Student: The target is GvpK from Planktothrix: MGNGLYLYGILPTNRVRPLALHGLDKQPIQTHPVDEFSFLYSETQQERYLASRRNLLGHEDVLEKVMQHGYRSVLPLQFGLIVKIGIMSKHN

The starting minibinder is: MLSTFAKTILELLKALAKEFGISIEDIIKLLEAIIEAIEKWEKNNPGDPEQKKKYKKLKQAVQEALAEIKKEAKENQ

Tutor: All structures and binding changes here come from computational predictions, not measurements.

Student: How does I22->V + W41->Y + Y55->F look for binding?

Tutor: Promising: predicted binding improves, and this candidate becomes the incumbent. In the binder's third helix, F55 still packs against target P12, F37 and L75, but gives up tyrosine's hydrogen bond to the S73 backbone. Y41 keeps tryptophan's contact with target L75, and V22, in a loop, only grazes the target. The hydrogen bond seems dispensable, though no single mutation can take the credit.

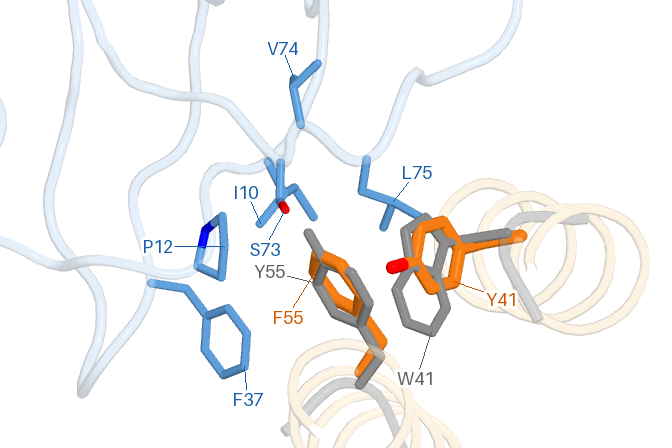
Y55->F and W41->Y near target P12, F37, S73 and L75, with old side chains gray, new ones orange and target residues blue. Each close-up shows one of several predicted models, with close polar atoms joined by dashes; the text counts only contacts that most of the models share.

Student: How does E19->A + F20->K + K29->E alter the interaction?

Tutor: The modelled interaction is diminished. Position 19 has no steady contact either way, and E29 gains one with target L81. K20, in the first helix, keeps phenylalanine's contact with target I85 and its backbone hydrogen bond to G86, but a charge may sit poorly beside greasy I85.

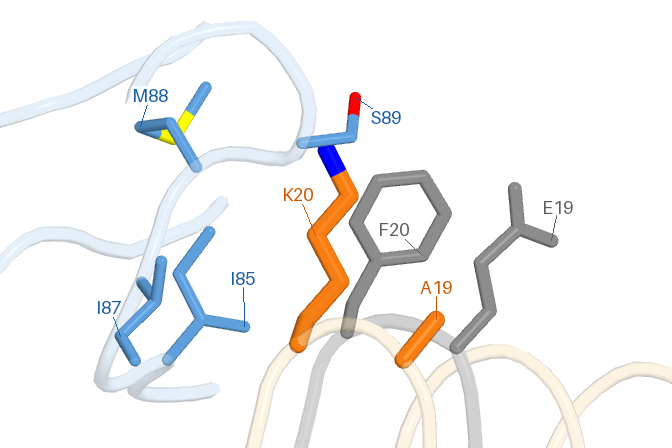
F20->K and E19->A near target I85, I87, M88 and S89.

Student: Is L12->F + Q51->Y a downgrade from the incumbent?

Tutor: No, a predicted upgrade, and both mutations are kept. In the first helix, F12 retains leucine's contacts with target H32 and V34 and also reaches F39. Y51 lies against target P12 and S73, as glutamine did. The larger rings plausibly cover more surface.

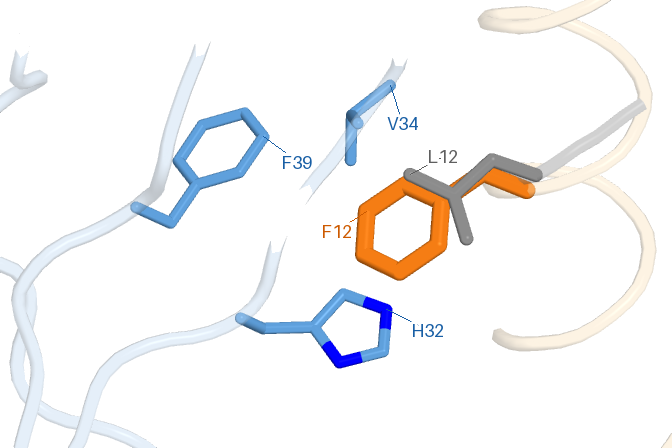
L12->F near target H32, V34 and F39.

Student: Is F5->A + F20->W + A33->Y expected to increase affinity?

Tutor: No; a decrease is expected. A5 loses target F37 and merely brushes D35, while binder L30 loses target V83. W20 keeps the old contacts, and Y33 adds target Q78 alongside L81. Lost packing may outweigh the additions, even with binder T8 now meeting target D35.

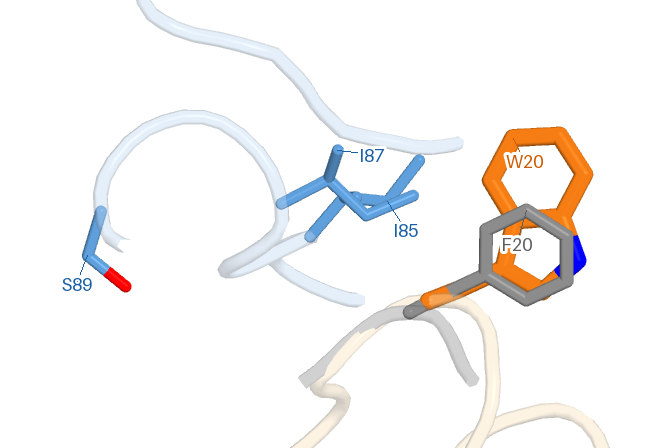
F20->W near target I85, I87 and S89.

Student: Would F5->L + K29->E make the binder better?

Tutor: Probably, yes, by a large predicted margin, making it the incumbent. L5 preserves the packing against target D35 and F37, and binder T8 joins in at D35. In the second helix, E29 rests on target L81, where lysine had no steady contact. K29->E also appeared in a losing candidate, so its own contribution is uncertain.

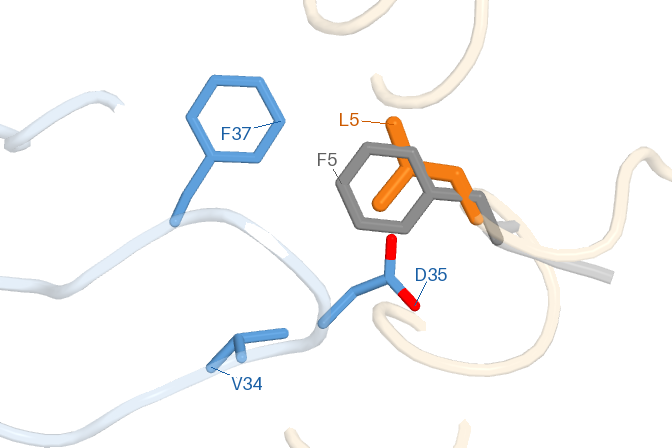
F5->L near target V34, D35 and F37.

Student: How does T8->S + L30->Y + F55->M look?

Tutor: Poor; predicted binding deteriorates sharply. S8 loses target D35, and M55 loses target P12. Y30 keeps target L7, adds L81 and V83, and hydrogen-bonds to the backbone of target L5. Those additions evidently cannot rescue the combination.

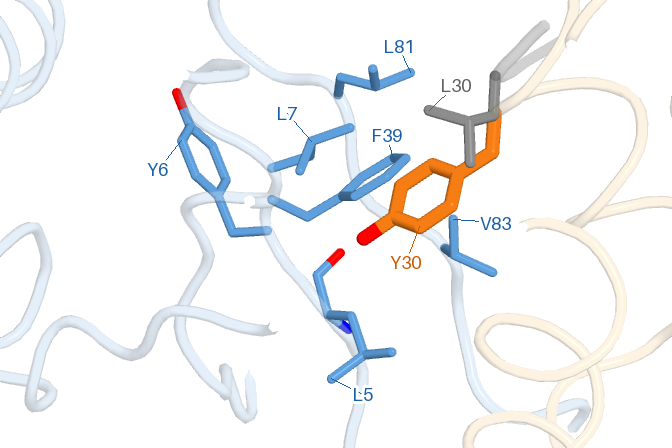
L30->Y near target L5, L7, L81 and V83.

Student: What does L5->A + F20->L + K54->R do to the interaction?

Tutor: It leaves the modelled interaction about the same, so the incumbent stays. A5 gives up target F37, and L20 loses I85 and M88 while keeping the backbone bond to G86. Like lysine, R54 touches target F37 and bonds to the P12 backbone. The contacts don't explain why losing that packing costs so little.

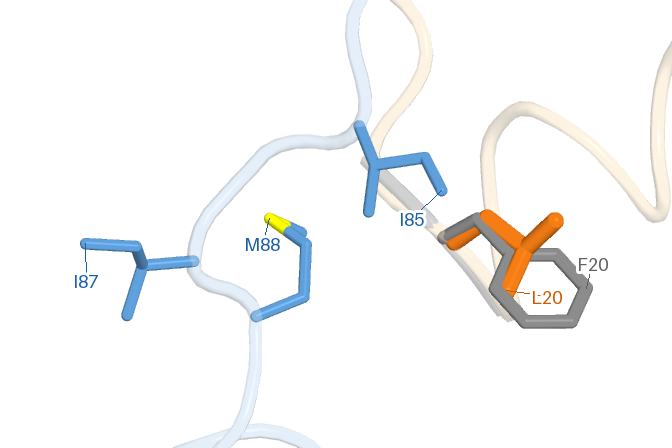
F20->L near target I85, I87 and M88.

Student: Should L5->Y + F12->M count as a downgrade?

Tutor: Yes, a large predicted downgrade. Y5 trades packing against target F37 for a hydrogen bond to target E36. M12 keeps only target V34, losing H32 and F39. A flexible chain probably covers this patch less well than a flat ring.

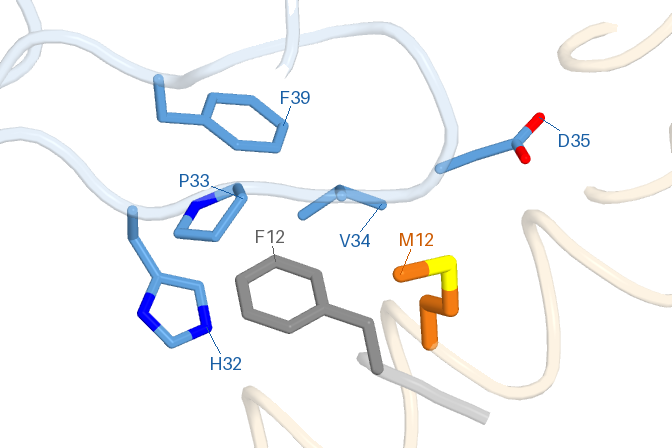
F12->M near target H32, V34 and F39.

Student: Should affinity rise with F12->W + E36->S + K54->I?

Tutor: No; a steep decrease is expected. W12 keeps phenylalanine's partners and adds a hydrogen bond to target H32, while binder position 36 had little contact to lose. I54 packs against target P12 and F37 but cannot donate lysine's hydrogen bond to the P12 backbone. That loss, or tryptophan's bulk, could be responsible.

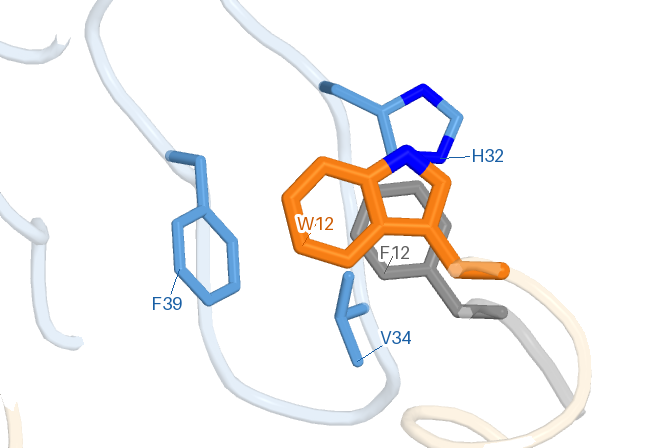
F12->W near target H32, V34 and F39.

Student: Would E19->R + E29->Y improve the binder?

Tutor: Probably not; predicted binding looks unchanged, and neither is kept. Position 19 stays at the fringe, skimming target M88. Y29 retains target L81 and adds a hydrogen bond to Q78, which may do little better than the bonds both groups can make with water.

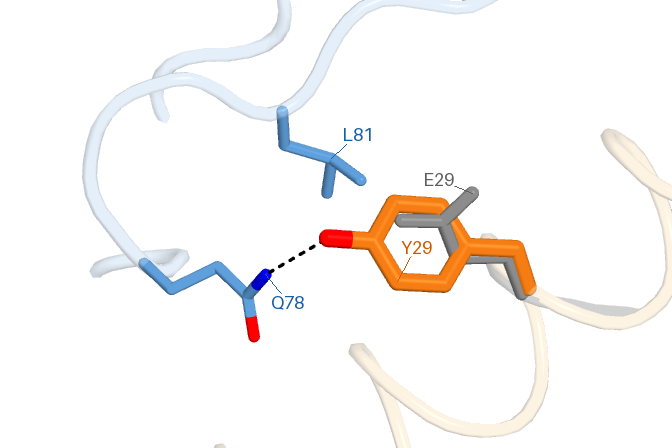
E29->Y near target Q78 and L81.

Student: How does V22->I + F55->M look for binding?

Tutor: Poor; predicted binding falls a long way. I22 adds target I85 to valine's contact with V83, but M55 again loses target P12 while keeping F37 and L75. Both M55 candidates fare badly, suggesting that a ring is better at spanning these residues.

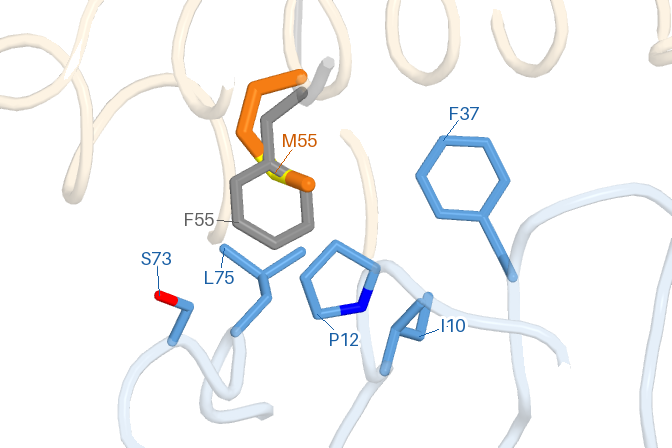
F55->M near target P12, F37 and L75.

Student: How does V22->F + F55->Y alter the interaction?

Tutor: The modelled interaction is greatly diminished. Y55 keeps its packing and gains hydrogen bonds to target S73 and the L75 backbone. F22 spreads from target V83 onto K84, while binder D26 loses its bond to the K84 backbone. The loop may be crowded, or the hydroxyl costly to bury.

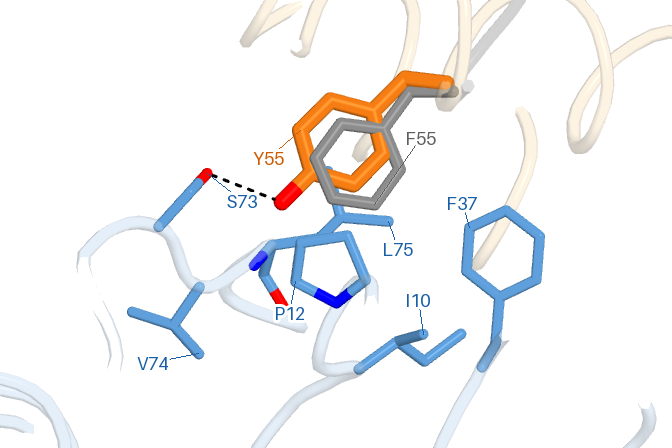
F55->Y near target P12, F37, S73 and L75.

Student: Is E19->T + G21->D a step down?

Tutor: Yes, a predicted downgrade. T19 remains marginal, and D21 presses against target G86, which glycine only grazed. Glycine allows backbone turns that other residues find difficult, so aspartate may strain the binder's loop.

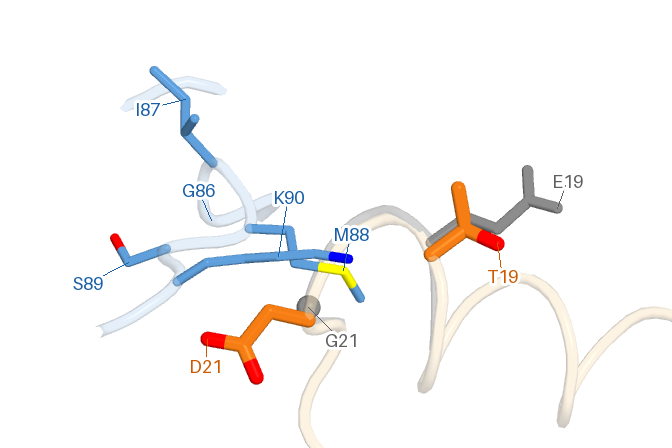
G21->D and E19->T near target G86, M88, S89 and K90.

Student: Is F20->M + L30->V expected to increase affinity?

Tutor: No; a decrease is expected. M20 keeps target I85 but loses M88, and the backbone bond with G86 passes to binder G21. V30 still touches target L7, while binder T8 shifts from target D35 to V34. The first helix may be settling less favorably.

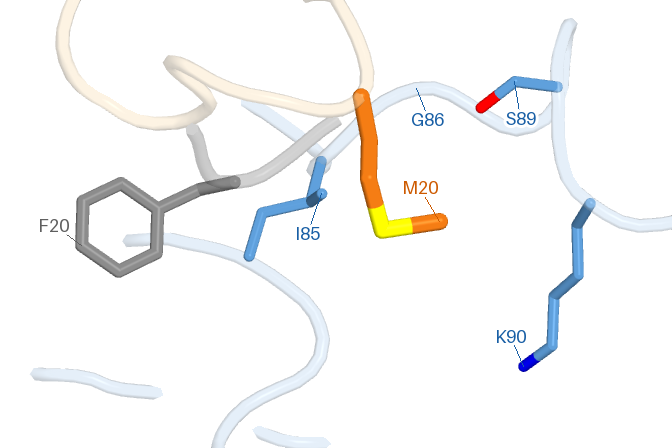
F20->M near target I85, G86, S89 and K90, with the old binder laid onto the new pose.

Student: Would F20->V + E36->V make a better binder?

Tutor: Probably not; it looks far worse in the prediction. V20 also keeps target I85, loses M88 and cedes the G86 bond to binder G21. V36 loses only a glancing contact with target Q78. Valine is a poor helix former, and both mutations fall in helices, which may add to the cost.

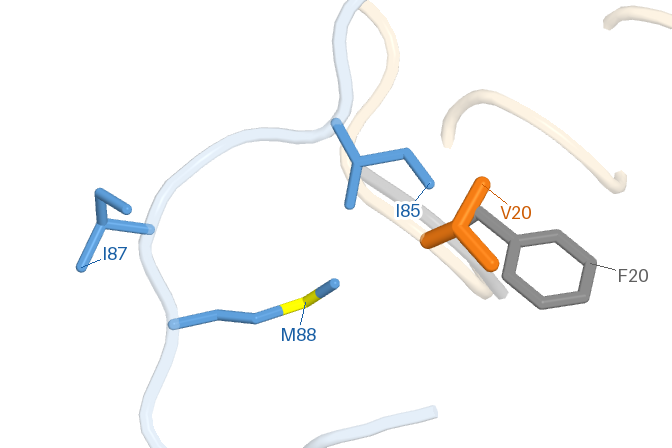
F20->V near target I85, I87 and M88.

Student: How does L5->E + E29->N + L30->E look?

Tutor: Very poor; predicted binding deteriorates greatly, and no reliable pose emerges, so the new contacts are unknown. The binder's leucines lay against target F37, D35 and L7. Putting charges beside those hydrophobic side chains, or beside the acidic D35, is a likely cause.

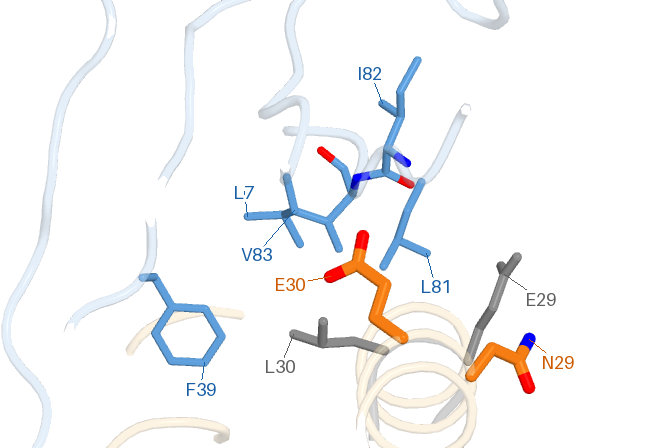
L30->E and E29->N near target L7, F39, L81 and V83, with the variant laid onto the earlier design's pose.

Student: What does V22->M + A37->E do to the interaction?

Tutor: The modelled interaction is much diminished, again without a trustworthy pose. Binder V22 rested on target V83, and binder A37 on L75. Glutamate may be too large and too charged for alanine's place, though methionine could share the blame.

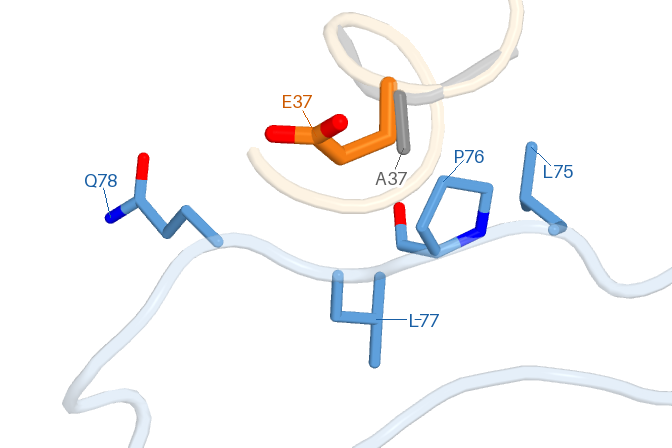
A37->E near target L75, P76, L77 and Q78.

Student: Is F20->Q + V22->T a downgrade?

Tutor: Yes, a large one in the prediction. Q20 keeps target I85 but loses M88 and the G86 backbone bond. T22 swaps packing on target V83 for a hydrogen bond to the K84 backbone, and distant binder Y51 loses target P12 and S73. Polar replacements at this greasy edge may shift the whole binder.

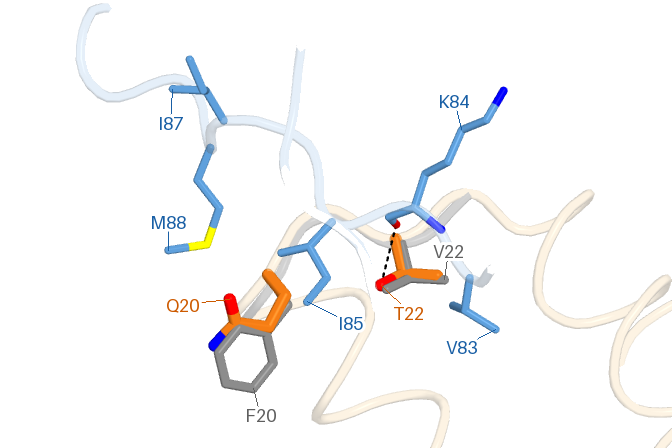
F20->Q and V22->T near target V83, K84, I85 and M88.

Student: Is F20->L + I38->V + I69->V expected to increase affinity?

Tutor: Yes, an increase is expected, and it becomes the incumbent. L20 loses target M88 but holds both I85 and the G86 backbone bond. V38 packs against target L75 as isoleucine did, and position 69 has no steady target contact. The contacts at these positions don't explain the gain.

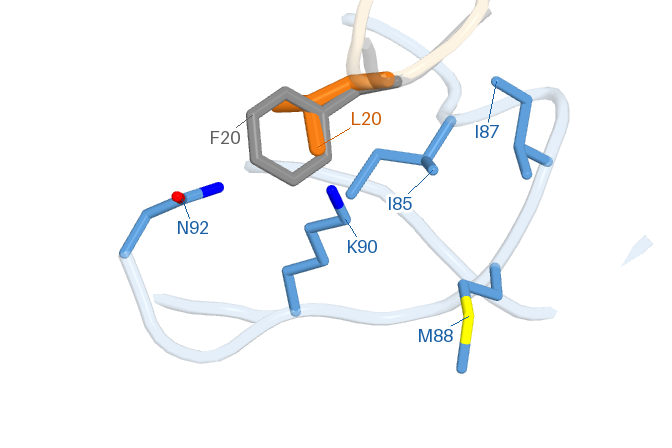
F20->L near target I85, I87, M88 and K90.

Student: Which design is best overall?

Tutor: That one, predicted to bind far better than the start, with a confidently modelled interface: MLSTLAKTILEFLKALAKELGVSIEDIIELLEAIIEAVEKYEKNNPGDPEYKKKFKKLKQAVQEALAEVKKEAKENQ

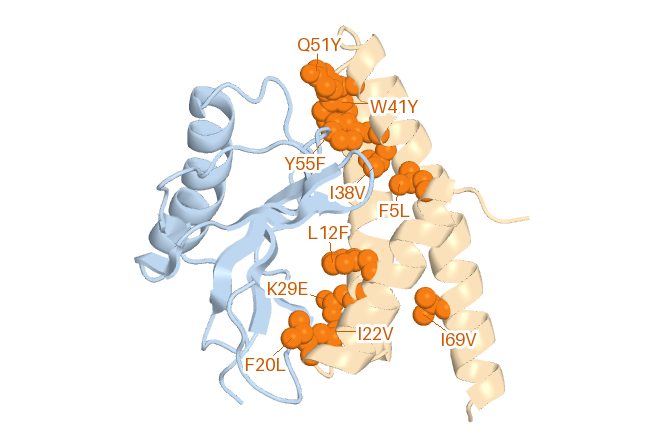
The final complex, with the target pale blue, the binder pale orange and side chains that differ from the start as orange spheres.

Student: What does this target want from a binder?

Tutor: The predictions favor close hydrophobic packing from all three helices, though mutations came in groups, so individual preferences are inferences. In the first helix, they favor leucine at 5 against target F37, phenylalanine at 12 against H32, V34 and F39, and leucine or phenylalanine at 20 beside I85. The loop does best with glycine at 21 and valine at 22.

In the second helix, binder L30 and I34 cover target L7, I10 and F39, E29 and A33 meet L81, and A37, V38 and Y41 gather around L75. In the third, binder Y51 and F55 lay rings against target P12, while F55 and L58 pack against F37.

Polar residues complete the modelled interface: binder D26 bonds to the target's K84 backbone and K54 to its P12 backbone, while salt bridges join binder K54 and K57 to target E36, and binder E50 to target R72.

The predictions disfavor charges at binder positions 5, 20, 30 and 37, methionine in place of the rings at 12 and 55, and giving up hydrophobic packing for an extra hydrogen bond.